Interviewer: The target is a BppU family phage baseplate upper protein from Peptostreptococcaceae, possibly one domain of it: MFKNNLLRIFTIDVDMKTIGKNINTKALFNTKDYKTSILKFNLSMDNKPLDISNCKVIVRILKGNKDKVEIEGKILDAENGVVIVGLNKRALECIGENWVELLVQYNEQKLYSPRMYYTVSNNIYGKGDA

The starting antibody Fv has a heavy chain (HC) and a light chain (LC), each numbered sequentially: VH: QVQLQESGPGLVKPSETLSLTCAVSGHSISSGYRWGWIRQPPGRGLEWIGSILNPDNTHTNPSLKSRATISVDTSKNQFSLKLNSVTAADTAVYYCARVDSDLYYFDYWGQGTLVTVSS VL: DIQLTQSPSFLSASVGDRVTIICRASQGIDFLLAWYQQKPGKAPKLLIYAASHLQSGVPSRFSGSGSGTEFTLTISSLQPEDFATYYCQQHIYGRATFGQGTKVEIK

The two are predicted to dock like this:
């Protein structure tokens, strides 16, 4: 049995043709998590992996308090649409549902993912925790 | 637990094809992990050759792409490397390895097998 | 293509020394870096993944840090079994590259 992996990696299959659907990623993080909170996206189109070679992928986050965070995703497998992002402190500071969409860019072309969300909870010490 | 073992000829003549097989035990090769080949010329550093998830999802080092083919045989729980038109520069220790399913680092390695390309 | 450059290429140190090895990437790779140890005649062994996370069974004197383009492997108190060659490795865009290696020898 493996000991202690300090990474919470949530893998989300994203169909880029899905419209009007709010996807619960089922990703759960804590406001005090640090360098452990990872979202991994498998992008598809027409039931096939989406080739994102030479694309830039921006993970766009709208927090419950309406603040915005954008993080550039790192492409792990371009031909098969695999993107990963580590959530920073700004992405984890708002308790509750935080909304996510991916923006895939190729030159002047832009393609937005369906709306998704992840959930953040407080630790048991709450605001008093240093 | 997971074990990987390389096998194949230790000596290959120039211009011929280098063929290696990696037997995987303790784990199914079709489990969602990728499987890779890495080589190391004597006294030198590591060079990634390629990795395979399935026949439709294979990546190969661009410097070797015209010569290297990686394949899987799920019925034997093995994966293989073929490297065509070898020269003395292809002399190296060849390792097979498992690629982590999440972050793609190499978590289990075979013992390595030396392949010498010589007349 | 992403190039990884390690410094130093060679390091001579005594048991008990604090050792630092640097890996620099030619472009940003976020936290997607691993460190390996290789002893002569043996396969590489994973030490650290995701820049800073220790693989199970690796002694706590090993640590990793960094993000973006500069990464550090530190051995806080060098032991006799730590004399080996160390490699960094990245894996974005479906391709793996290794640093050229850092050989650590006993002084």
């Amino acid at each position: 049995m493996f000991k202690n992996n300090l990474l919470r990696i949530f893998t989300i299959d994203v169909d880029m043709k899905t419209i009007g659907k709010n996807i619960n990623t089922k990703a759960l993080f804590n406001t005090k998590d640090y360098k452990t909170s990872i979202l991994k996206f498998n992008l598809s189109m027409d039931n096939k992996p989406l080739d994102i070679s030479n694309c830039k992928v921006i993970v766009r986050i709208l927090k419950g308090n309406k603040d915005k965070v954008e993080i550039e995703g790192k492409i792990l497998d371009a031909e098969n649409g695999v993107v990963i992002v580590g959530l920073n402190k700004r992405a984890l500071e708002c308790i509750g549902e935080n909304w996510v969409e991916l923006l895939v860019q190729y030159n002047e072309q832009k393609l937005y993912s369906p709306r998704m969300y992840y959930t953040v909870s407080n630790n048991i010490y709450g605001k008093g925790d240093a | 637990q997971v074990q990987l073992q390389e096998s194949g000829p230790g000596l290959v003549k120039p211009s011929e094809t280098l063929s290696l097989t990696c037997a995987v035990s303790g784990h199914s090769i079709s489990s969602g992990y990728r499987w890779g080949w890495i080589r190391q010329p004597p006294g030198r550093g590591l060079e990634w050759i390629g990795s395979i998830l399935n026949p439709d999802n294979t990546h190969t080092n661009p410097s070797l792409k015209s010569r290297a083919t990686i394949s899987v045989d799920t019925s034997k729980n093995q994966f293989s490397l073929k490297l065509n038109s070898v020269t003395a520069a292809d002399t190296a220790v060849y390792y097979c390895a498992r690629v982590d399913s999440d972050l793609y680092y190499f978590d289990y390695w075979g013992q390595g097998t030396l392949v010498t390309v010589s007349s | 293509d992403i190039q990884l450059t390690q410094s130093p290429s060679f390091l001579s140190a005594s048991v008990g020394d604090r050792v630092t090895i640097i890996c620099r990437a030619s472009q940003g790779i976020d936290f997607l870096l691993a460190w390996y140890q290789q002893k002569p005649g043996k396969a590489p062994k994973l030490l650290i993944y995701a820049a800073s996370h220790l693989q199970s069974g690796v002694p706590s004197r090993f640590s990793g840090s960094g993000s973006g383009t500069e990464f550090t492997l530190t051995i806080s108190s060098l032991q006799p079994e730590d004399f080996a060659t160390y490699y960094c490795q990245q894996h974005i865009y479906g391709r793996a590259t290794f640093g050229q290696g850092t050989k650590v020898e006993i002084k």

Designer: The structures, and the binding verdicts drawn from them, are all computed rather than measured.

Interviewer: Suppose the first trial changes L to W at HC position 103. What happens to binding?

Designer: It probably weakens sharply. L103, in CDR-H3, rests against target I9, and with tryptophan there is no reliable predicted complex. The double ring may be too big for that hydrophobic spot.

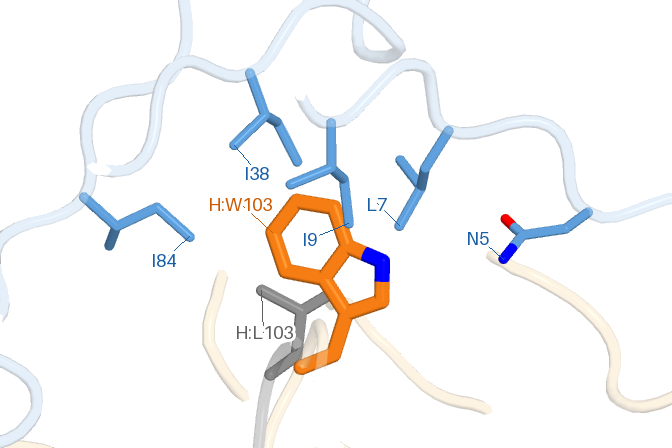
L to W at HC 103, overlaid on the earlier pose near target L7, I9 and I38, with the old side chain gray, the new orange and the target blue. Each close-up shows one of several predicted models, with close polar atoms joined by dashes; only those that persist from model to model count as bonds in the text.

Interviewer: How does Y to W at HC position 108 rank against the current lead?

Designer: About level in predicted binding. Neither ring makes lasting contact with the target from this part of CDR-H3, which likely explains the tolerance.

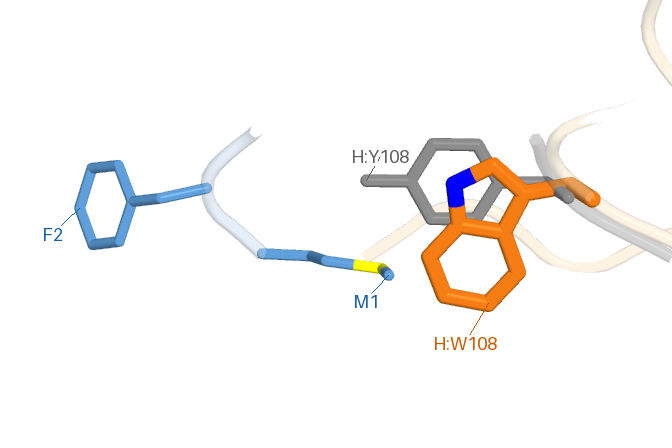
Y to W at HC 108, with target M1 and F2.

Interviewer: Does G to Y at LC position 94 make a better or a worse binder?

Designer: A far worse one, by prediction. G94, in CDR-L3, forms a backbone-to-backbone hydrogen bond with target L76, and the mutant finds no convincing placement. Such a close approach may depend on glycine's small size or flexibility.

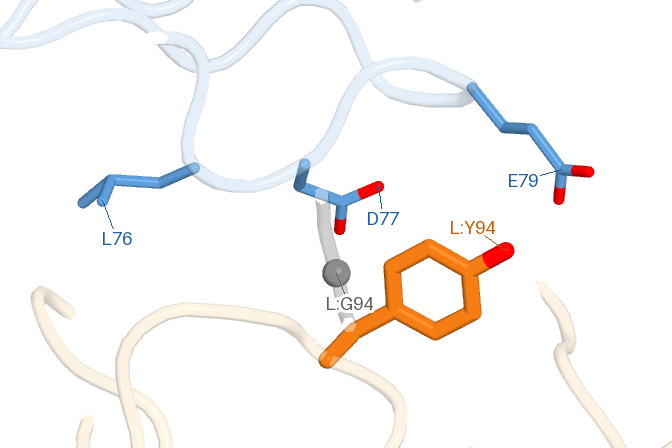
G to Y at LC 94, with target L76, D77 and E79.

Interviewer: Does H to F at LC position 53 make the antibody stickier?

Designer: No, it is modelled as about equally sticky. In CDR-L2, histidine lies against target L6 and L7, while phenylalanine keeps only L7. Either ring seems adequate beside these leucines.

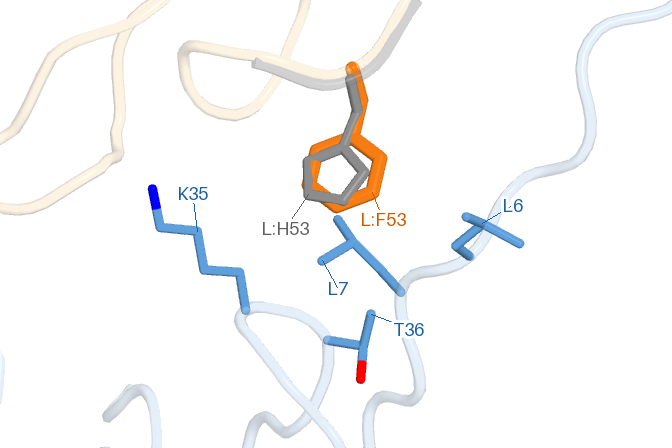
H to F at LC 53, with target L6 and L7.

Interviewer: Would L to H at LC position 32 hurt the grip?

Designer: Yes, the predicted loss is large, and the pose becomes uncertain. L32, in CDR-L1, nestles against target K74, L76 and I84. A rigid, polar ring is probably a poor match for that largely greasy patch.

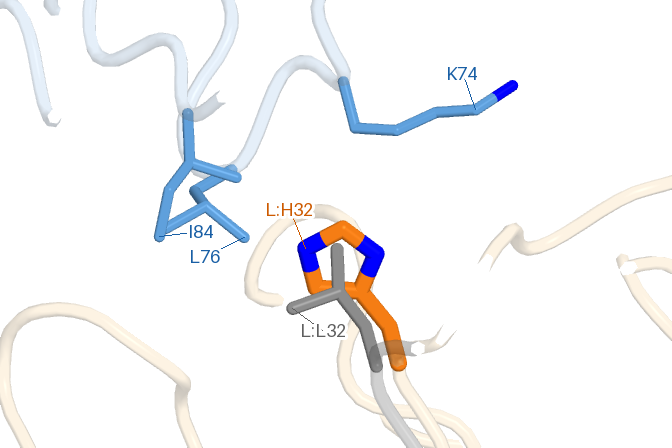
L to H at LC 32, overlaid on the earlier pose near target K74, L76 and I84.

Interviewer: Up, down or flat: binding after Y to K at LC position 93?

Designer: Down, in the prediction. Lysine preserves this CDR-L3 residue's packing and backbone hydrogen bond with target I75, but LC H53 loses touch with target L6. The contacts don't fully explain the drop, though a ring may cover isoleucine better than a flexible, charged chain does.

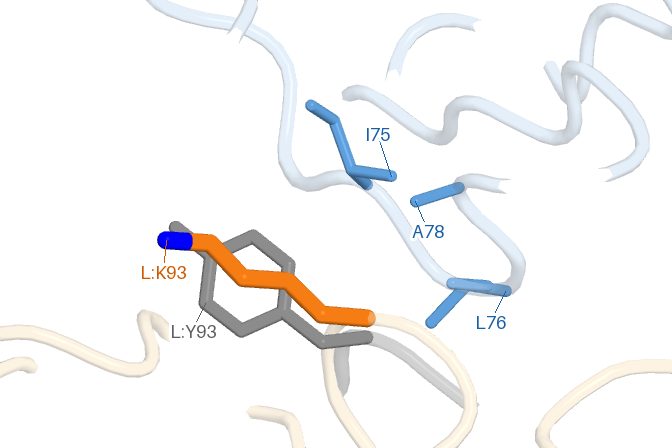
Y to K at LC 93, with target I75, L76 and A78.

Interviewer: What happens if we change H to Y at HC position 59?

Designer: Binding is expected to fall steeply. H59, in CDR-H2, sits against target D77 and hydrogen-bonds to it. Tyrosine yields no trustworthy complex, perhaps because its longer side chain overshoots that partner.

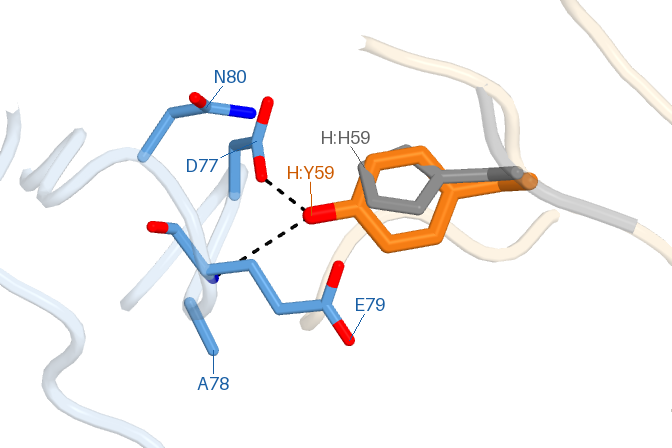
H to Y at HC 59, with target D77, E79 and N80.

Interviewer: Where does L to F at LC position 32 rank?

Designer: Far below the current lead, with no dependable predicted pose. Phenylalanine is hydrophobic, yet fares as badly as histidine. That suggests leucine's branched shape matters against target K74, L76 and I84.

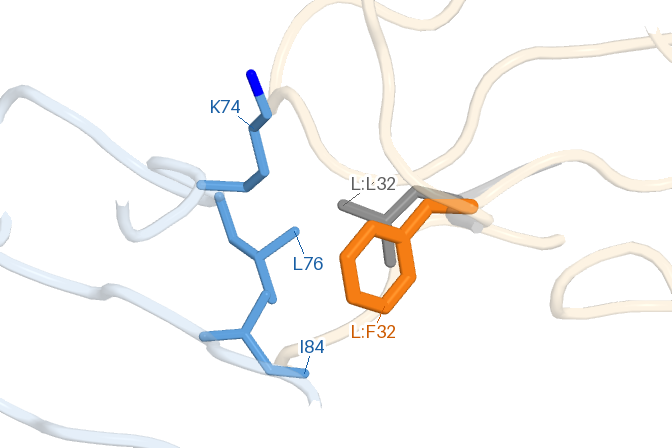
L to F at LC 32, overlaid on the earlier pose near target K74, L76 and I84.

Interviewer: Better or worse with D to N at LC position 30?

Designer: Much worse, as modelled, and the docking is unresolved. D30, in CDR-L1, leans on target K74. Asparagine is nearly the same size, so I suspect the negative charge matters beside that lysine, although no salt bridge is seen.

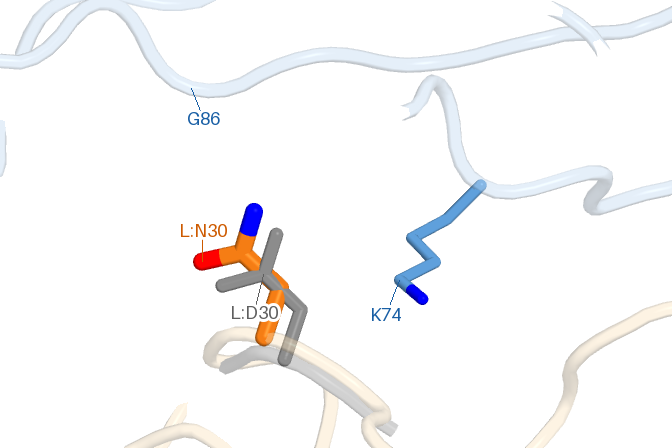
D to N at LC 30, with target K74 and G86.

Interviewer: Is the antibody stickier with G to R at LC position 94?

Designer: No, it is predicted to be far less sticky, with no settled pose. Arginine might seem suited to the target's nearby acidic residues, but like tyrosine it probably crowds the backbone pairing with target L76.

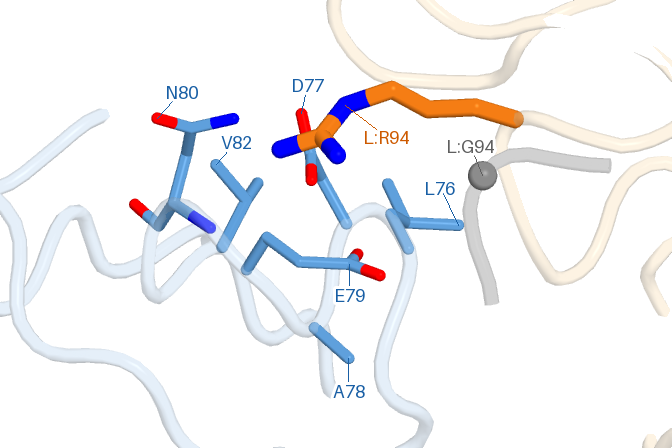
G to R at LC 94, overlaid on the earlier pose near target L76, D77 and E79.

Interviewer: Would I to L at LC position 92 loosen its hold?

Designer: No, predicted binding improves, and this becomes the current lead. Isoleucine only grazes target I75 and L76, and leucine also brushes K74. Such faint contacts hardly explain the gain, but moving the side chain's branch point may help CDR-L3 settle against that strand.

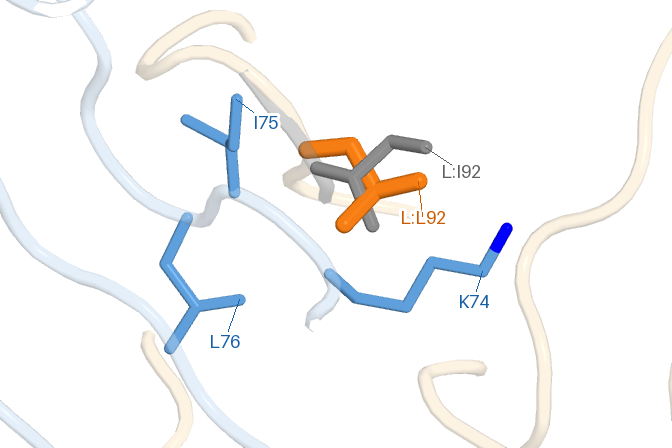
I to L at LC 92, with target K74, I75 and L76.

Interviewer: Which way does binding go after F to Y at LC position 31?

Designer: Far down, computationally, with no credible complex. F31, in CDR-L1, presses on target I38. Tyrosine adds only a hydroxyl, which may be costly to fit and bury against a hydrophobic surface.

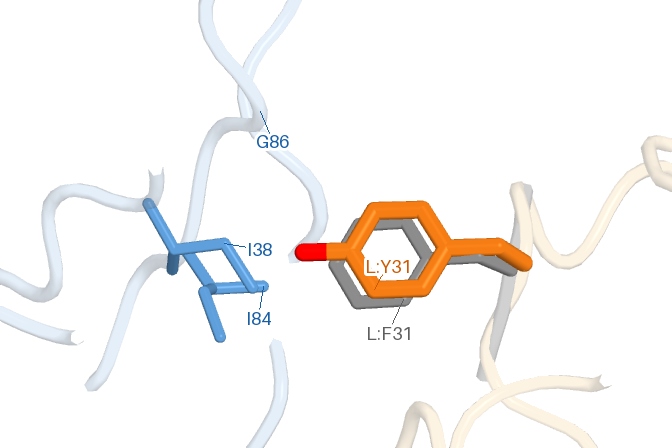
F to Y at LC 31, overlaid on the earlier pose near target I38, I84 and G86.

Interviewer: Suppose we introduce H to N at HC position 59. What follows?

Designer: Binding likely improves, and the current lead takes on this mutation too. Histidine by now hydrogen-bonds to target D77 and E79, while asparagine keeps only D77. However, HC N57 gains contact with target P49, the HC T58 backbone bonds to target N80, and HC framework residue K65 forms a salt bridge with target E79. LC L32 and Y49 lose target K74 and L7, respectively. A smaller polar residue may let CDR-H2 draw closer, which would also fit tyrosine's poor showing.

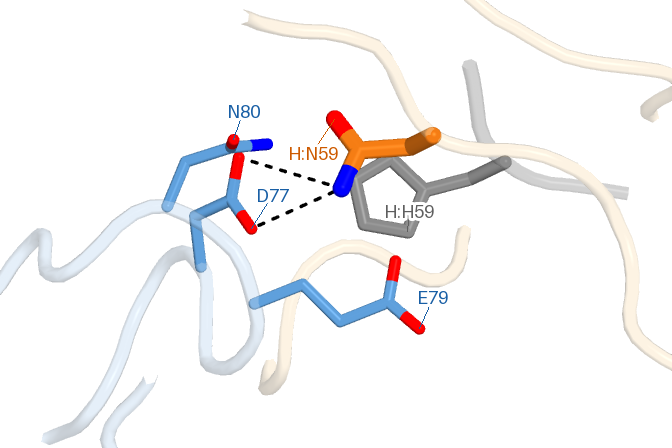
H to N at HC 59, with target D77, E79 and N80.

Interviewer: How does N to D at HC position 57 compare with the current lead?

Designer: It ranks far below, without a reliable predicted arrangement. N57, in CDR-H2, touches target P49 and N80 and hydrogen-bonds to the latter. Aspartate cannot donate a side-chain hydrogen bond and brings negative charge near target D77; either could be responsible.

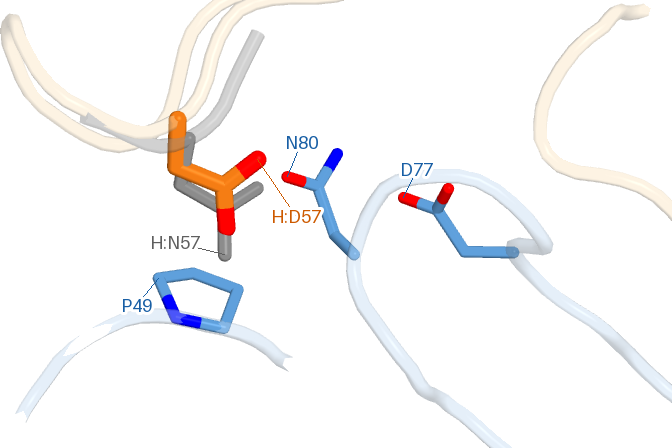
N to D at HC 57, overlaid on the earlier pose near target P49, D77 and N80.

Interviewer: Does D to A at HC position 56 give a better or a worse binder?

Designer: A better one, by prediction, so it joins the current lead. This CDR-H2 residue gives up a salt bridge with target K48, and alanine merely skims target P49 and N80. Elsewhere, HC Y104 gains a hydrogen bond to target D77, LC F31 reaches target I84, and LC Y93 pairs backbones with target A78. The bridge may have been worth less than the fit its removal allows.

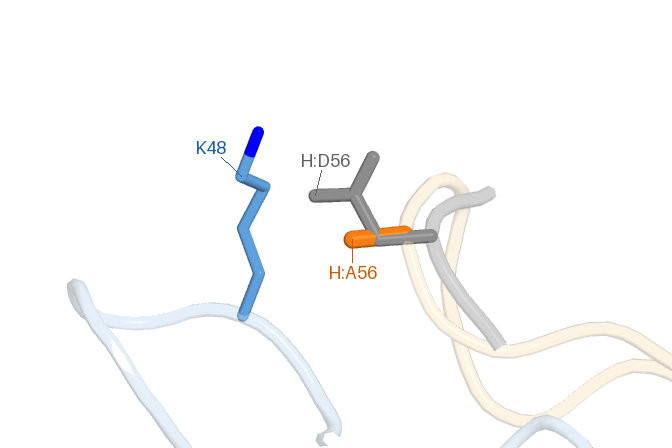
D to A at HC 56, with target K48.

Interviewer: Does F to H at LC position 31 add stickiness?

Designer: No, modelled binding is far weaker and the placement doubtful. F31 now lies against target L7, I38 and I84. Together with the tyrosine result, this suggests the cluster wants a wholly nonpolar ring.

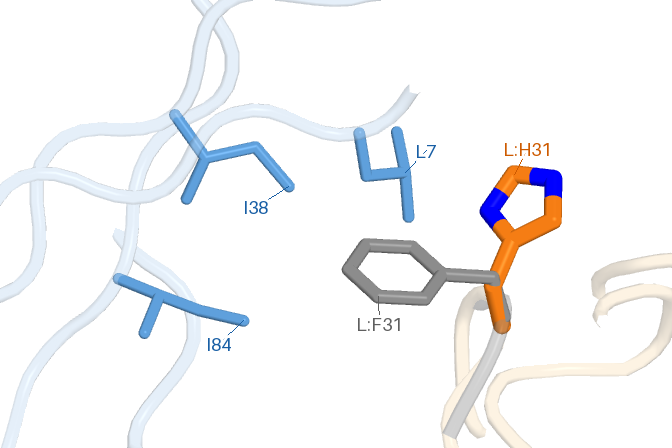
F to H at LC 31, overlaid on the earlier pose near target L7, I38 and I84.

Interviewer: Would G to R at LC position 94 hurt the grip of this newer lead?

Designer: Yes, it is again predicted to weaken greatly, with no clear pose. Glycine still pairs with the backbone of target L76, and the intervening mutations apparently make no room for arginine.

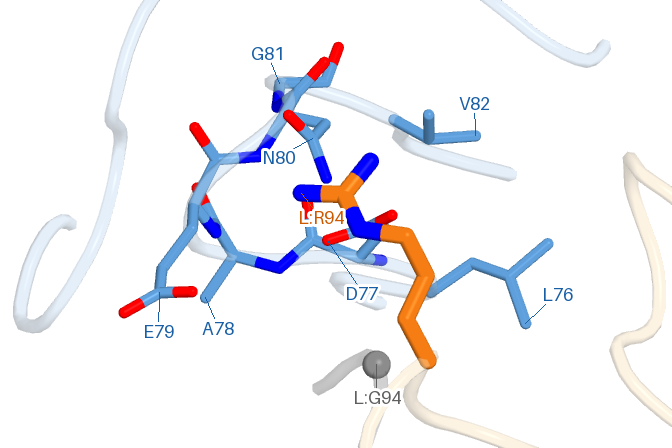
G to R at LC 94, overlaid on the earlier pose near target L76, D77 and E79.

Interviewer: Which design is best overall?

Designer: The one combining I to L at LC position 92, H to N at HC position 59 and D to A at HC position 56. It has a confidently modelled interface and is predicted to bind far better than the start: VH: QVQLQESGPGLVKPSETLSLTCAVSGHSISSGYRWGWIRQPPGRGLEWIGSILNPANTNTNPSLKSRATISVDTSKNQFSLKLNSVTAADTAVYYCARVDSDLYYFDYWGQGTLVTVSS VL: DIQLTQSPSFLSASVGDRVTIICRASQGIDFLLAWYQQKPGKAPKLLIYAASHLQSGVPSRFSGSGSGTEFTLTISSLQPEDFATYYCQQHLYGRATFGQGTKVEIK

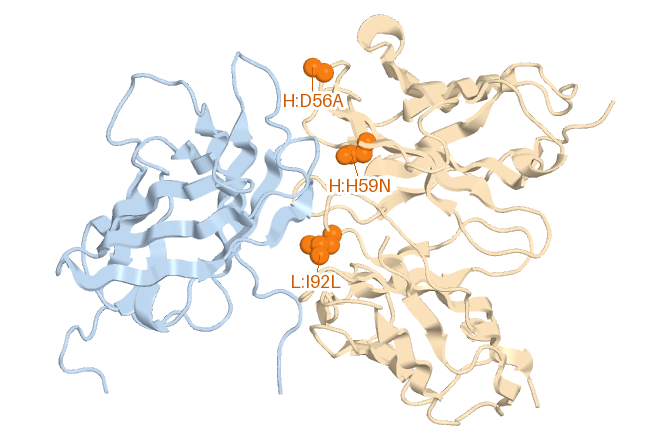
The final complex, with the target pale blue, the binder pale orange and the changed side chains as orange spheres.

Interviewer: So what does this target want from a binder?

Designer: The predictions favor closely fitted nonpolar side chains on its hydrophobic strands: HC L103 on target I9, LC F31 on target L7, I38 and I84, and LC L32 on target L76 and I84. They favor tyrosine at LC 93 and glycine at LC 94 for pairing with the backbone around target I75 and L76, leucine at LC 92, and aspartate at LC 30 beside target K74.

Around target D77 to N80, they prefer small neutral residues, with asparagines at HC 57 and 59 for hydrogen bonding and alanine at HC 56, supported by HC Y104 and K65. HC 108 and LC 53 tolerate the ring swaps tried. What they disfavor is extra bulk at snug positions, polar groups against the hydrophobic cluster, and negative charge at HC 57.